The target is an ABM domain-containing protein from Sphingobacteriaceae. The site in question is a largely nonpolar patch where its helices meet its strands, bordered by charged and polar side chains.

Target sequence: MKTVKVTYTVQPSFVEQNKVNVATFINDLKKLNNPNLRYGAFLKEDGKTFVHISSFKNEDVQKVLFELPSFIEFQKQRDNSGLELEPQIETLDHIATTAPTLD

The starting design is a helical minibinder of 90 residues: SVESLISMAEFLERKIEKNPSPDDEVAREALRLLRRFKAVARRNKGRPDPRREELENPVENELYFLLFGGIKERAIRRLIRQLERFLEAQ

Structures and outcomes alike are computed: a prediction, not an assay, decides each verdict.

The binder's third helix covers the middle of the site. Its F68 nestles among target residues V4, V6, F56, L65, F66 and F71, with binder Y64, F65 and L67 nearby. The binder's first helix runs along the target from E59 to E67. Each round alters the best design so far, called the reference, and is judged against it. Changes always refer to binder residues.

In round 1, K72N leaves the binder's predicted hold on the target looser than that of the starting design. This loop lysine rests against target E86, which asparagine only grazes. A long, positive side chain plausibly suits that acidic neighbour better than a short, neutral one. The change is dropped.

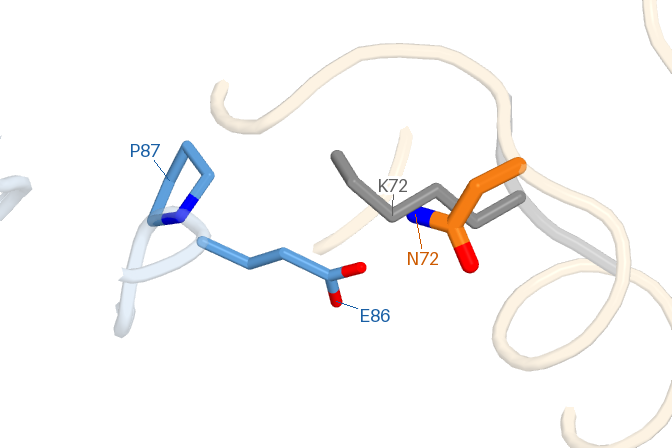
Binder change K72N beside target E86 and P87, with the old side chain in gray, the new one in orange and target residues in blue. Dashes in these pictures mark polar contacts in a single prediction; the discussion ignores those that don't recur across predictions.

With L67A in round 2, the design is predicted to bind about as well as the reference. Alanine still meets target F66 and keeps the backbone hydrogen bond to target Q75, so leucine's full bulk seems unnecessary. Elsewhere, binder K72 gains a salt bridge to target E86, while binder F11 loses target K63. A tie leaves the reference in place.

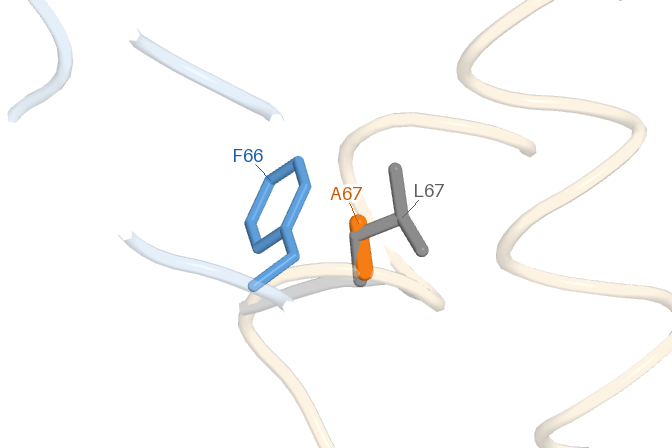
Binder change L67A beside target F66.

Round 3 combines S4A, S7D, F11L and F68L, and the predicted effect is much weaker binding. The binder can no longer be placed reliably, so its new contacts are unknown. The set removes the hydroxyl that bonds to target Q62, puts an acid near target E59 and takes away both aromatic rings beside target F66. Any of these could contribute, and none is kept.

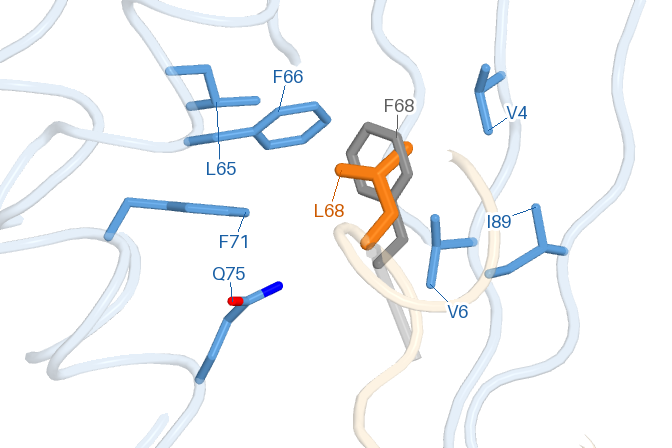
Binder change F68L among target V4, V6, L65, F66, F71, Q75 and I89.

In round 4, K15I loosens the modelled hold. The lysine, on the first helix, donates a hydrogen bond to target Q75, whereas isoleucine finds no lasting contact. Its shorter, nonpolar side chain cannot supply that bond, which may explain the loss. Lysine stays.

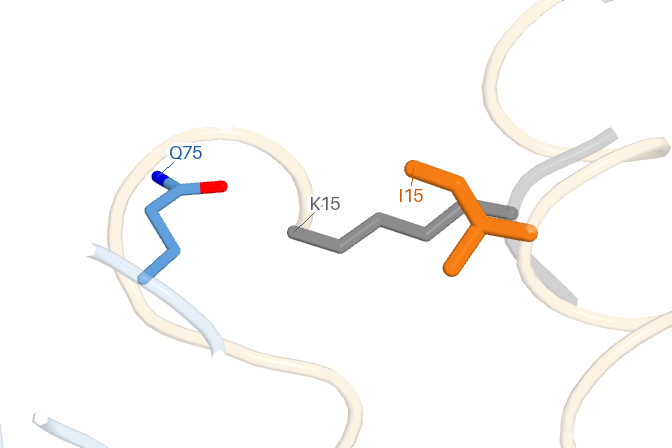
Binder change K15I near target Q75.

With E60P, F65W, L67F and R74L in round 5, the design is expected to fall far below the reference as a binder. No dependable bound arrangement emerges. Proline may disturb the third helix, larger side chains may crowd target I89 and F66, and leucine cannot replace the salt bridge from binder R74 to target E86. These possibilities cannot be separated, and the set is discarded.

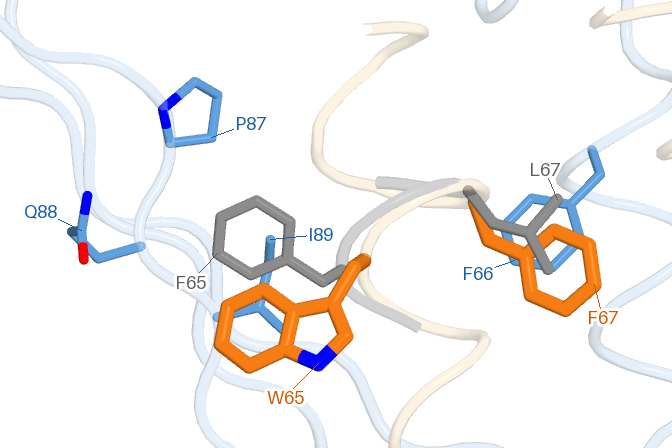
Binder changes F65W and L67F with target F66, P87, Q88 and I89.

Round 6 tries F65I, and binding is predicted to get stronger. Both side chains lean from the third helix onto I89, on a target strand. The branched isoleucine may fit that aliphatic surface more comfortably than a flat ring, although the contacts alone do not explain the gain. This design becomes the reference.

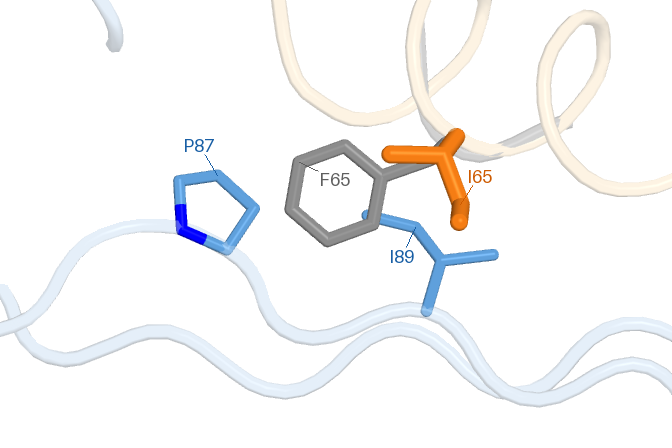
Binder change F65I beside target P87 and I89.

In round 7, G69M leaves the predicted hold far looser than in the new reference. The glycine, at the end of the third helix, lies just within reach of target R78, D79, P87 and I89. With methionine there, the binder's placement becomes uncertain. Glycine has no side chain, so it probably allows a close approach that methionine obstructs. It is retained.

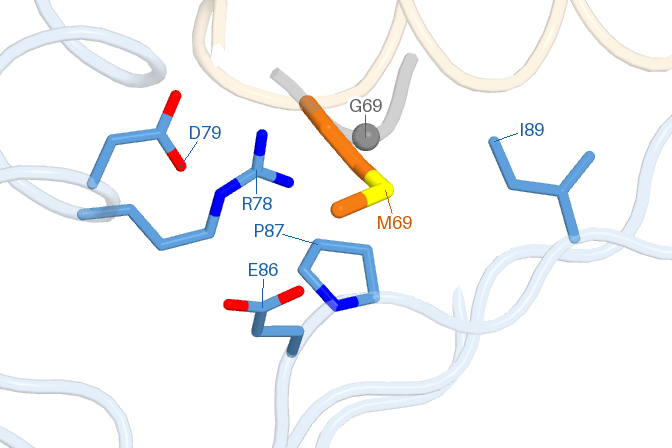
Binder change G69M with target R78, D79, E86, P87 and I89.

With L67Q in round 8, the design is expected to bind far less well than the reference. Glutamine keeps the contact with target F66 and the backbone bond to target Q75, but the binder's first helix loses contacts with target E59, Q62 and E67. Since alanine is tolerated here, a reasonable inference is that a polar amide sits poorly against the target's ring and shifts the binder. Leucine stays.

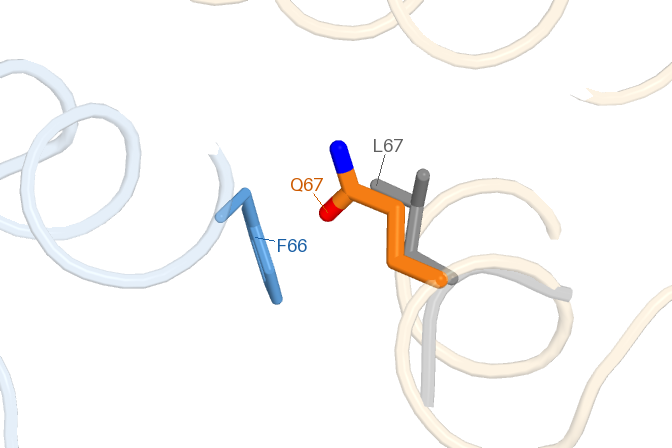
Binder change L67Q beside target F66.

In round 9, the predicted effect of E60Y is weaker binding. In the reference, this third-helix glutamate forms a salt bridge with target K2, which tyrosine trades for a hydrogen bond to target E59. Binder Y64 gains contact with target Q62, but binder E3, S4 and F68 lose their links to target E59, Q62 and F71, respectively. The charge pair may help keep the binder seated, and it is kept.

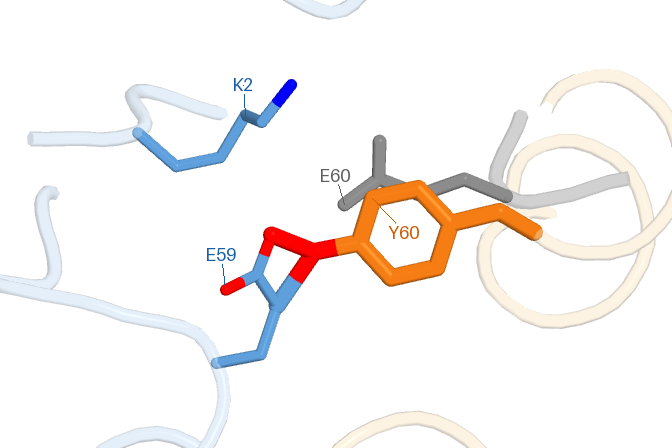
Binder change E60Y with target K2 and E59.

In round 10, I65F, F68M, G70R and K72N together leave the computed hold about as it was. Phenylalanine still meets target I89, methionine reaches only V6 and F66 of the target's nonpolar patch, and asparagine loses target E86. The new loop arginine, however, lies against target D79 and forms a salt bridge with target E86. It may offset losses from the others, but it is never tested alone. The reference stands.

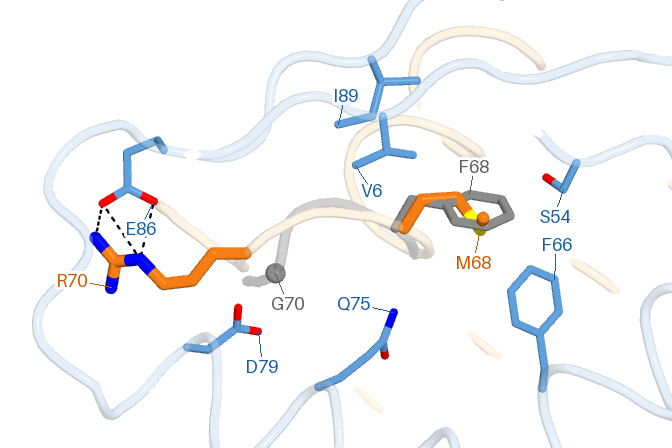
Binder changes F68M and G70R with target V6, S54, F66, Q75, D79, E86 and I89.

With S4T, E60F, F68L and G69I in round 11, the binder is predicted to rank far below the reference. The modelled complex is too uncertain to read. The changes remove the acid paired with target K2, shrink the central side chain and add bulk at the glycine. The losses with E60Y and G69M make those positions suspects, without settling the matter. Nothing is carried forward.

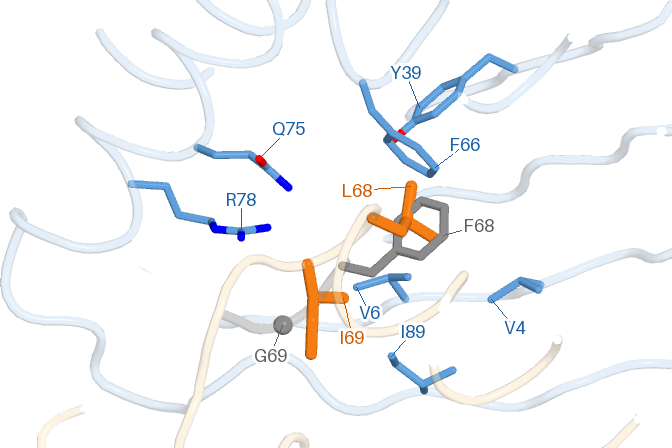
Binder changes F68L and G69I with target V4, V6, Y39, F66, Q75, R78 and I89.

Round 12 brings E3L, M8V, L67N and K72A, and predicted binding gets much weaker. Again there is no trustworthy placement. Asparagine would put an amide beside target F66, echoing L67Q, and alanine removes the lysine next to target E86. The first-helix changes also alter side chains near target E59 and Q62, so the cause remains open. The set is dropped.

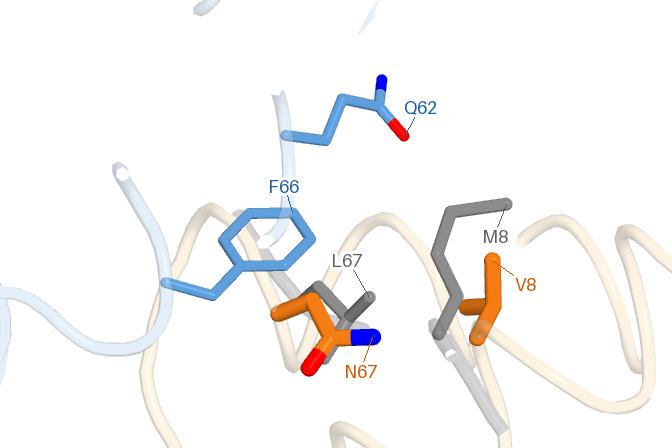
Binder changes L67N and M8V with target Q62 and F66.

In round 13, S4M, F11I, A41L and I65T leave the predicted hold far tighter. At binder position 4, serine's hydrogen bond to target Q62 gives way to a methionine lying along target N58, E59 and Q62. Even polar residues have carbon-rich stems that a flexible, nonpolar side chain can cover. Binder I11 meets target K63 and F66, where phenylalanine met target F66 and E67. Binder L41, on the second helix, has no steady contact with the target, and binder T65 only brushes target I89.

Nearby, binder S7 gains contact with target E59, and binder R14 forms a salt bridge with target E67, though it also nears the like-charged target K63. Binder K15 loses its bond to target Q75. A better-seated first helix is a plausible explanation, but no single change can take the credit. All four enter the new reference.

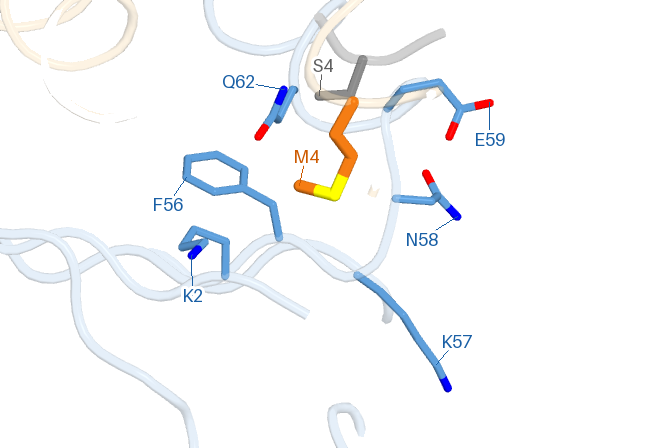
Binder change S4M with target K2, F56, K57, N58, E59 and Q62.

With D24P in round 14, the design is expected to stand level with the reference as a binder. Neither residue at this second-helix position engages the target, which fits the result. Elsewhere, binder M4 and Y64 gain contact with target F56, and M4 swaps its packing against target Q62 for a backbone hydrogen bond. The change is not adopted.

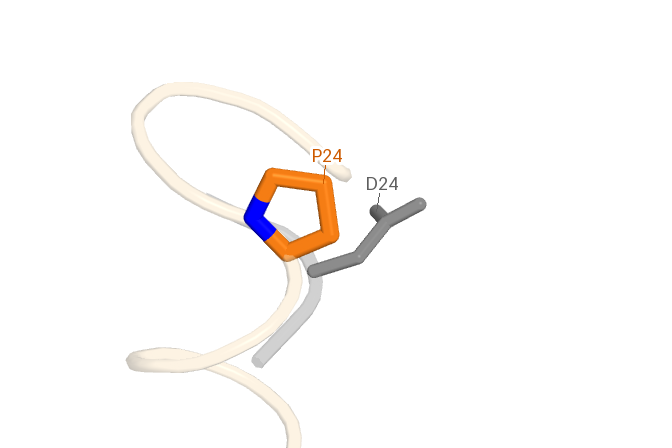
Binder change D24P, with no target residue close enough to be drawn.

Round 15 combines R14D, L67Y, F68W and G70K, and the predicted effect is much weaker binding. Aspartate loses the salt bridge to target E67. Tryptophan reaches target Y39 but gives up target F66, and neither it nor the tyrosine keeps a backbone bond to target Q75. The lysine bonds to the backbone of target D79, yet binder N61 and Y64 lose their hydrogen bonds to target T91 and Q62. The larger rings may push the third helix out of position, though this is not isolated. The reference is unchanged.

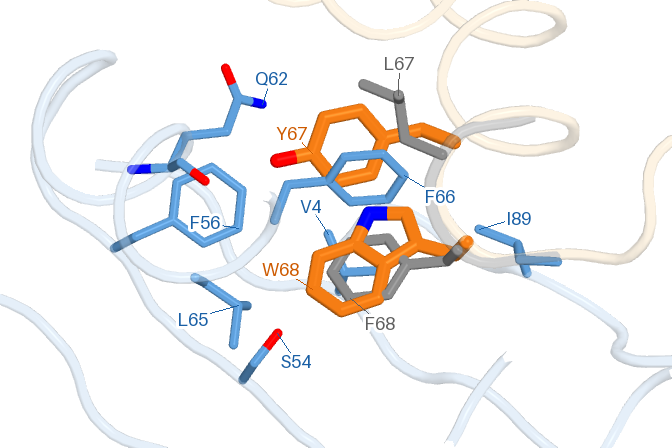
Binder changes F68W and L67Y with target V4, S54, F56, Q62, L65, F66 and I89.

In round 16, E3N, I11T, E25G and E62A leave the modelled hold much as it was. Asparagine preserves the contact with target E59. Threonine only skims target F66 and E67, where isoleucine rested against target K63 and F66. Binder positions 25 and 62 have no steady target contact before or after. The contacts do not explain why the lighter touch at position 11 is tolerated, and the set is not kept.

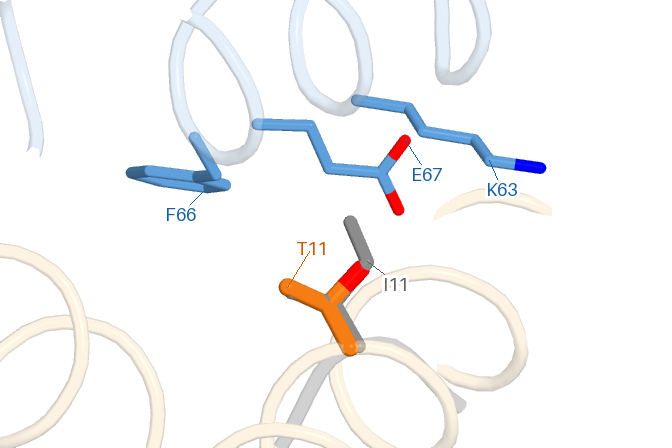
Binder change I11T with target K63, F66 and E67.

The best design overall comes from round 13 and differs from the start by S4M, F11I, A41L and F65T. It is predicted to bind far better than the starting design, with a confidently modelled interface.

Final sequence: SVEMLISMAEILERKIEKNPSPDDEVAREALRLLRRFKAVLRRNKGRPDPRREELENPVENELYTLLFGGIKERAIRRLIRQLERFLEAQ

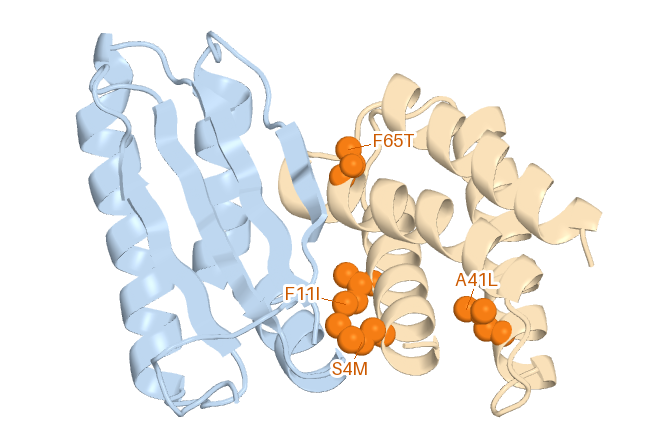
The whole final complex, with the target in pale blue, the binder in pale orange and side chains that differ from the start as orange spheres.

For this target, the predictions favor a helix that sets binder F68 into the nonpolar patch while its backbone bonds to target Q75 and R78. Beside it, they favor glycine at binder position 69 and a nonpolar leucine or alanine at 67. At binder position 65, isoleucine does better than phenylalanine, and threonine is accommodated in the best combination. Polar partners line the edge: binder E60 with target K2, binder N61 with target T91, and binder Y64 with target Q62.

On the binder's first helix, the favored combination has M4 along target N58, E59 and Q62, I11 against target F66, and R14 paired with target E67. Lysines at binder positions 15 and 72 also appear worth keeping. The predictions argue against bulk at binder position 69, a polar amide at 67 and loss of the acid at 60. They also suggest caution in replacing binder F68: every set with leucine or tryptophan there fares far worse, although neither is tested alone.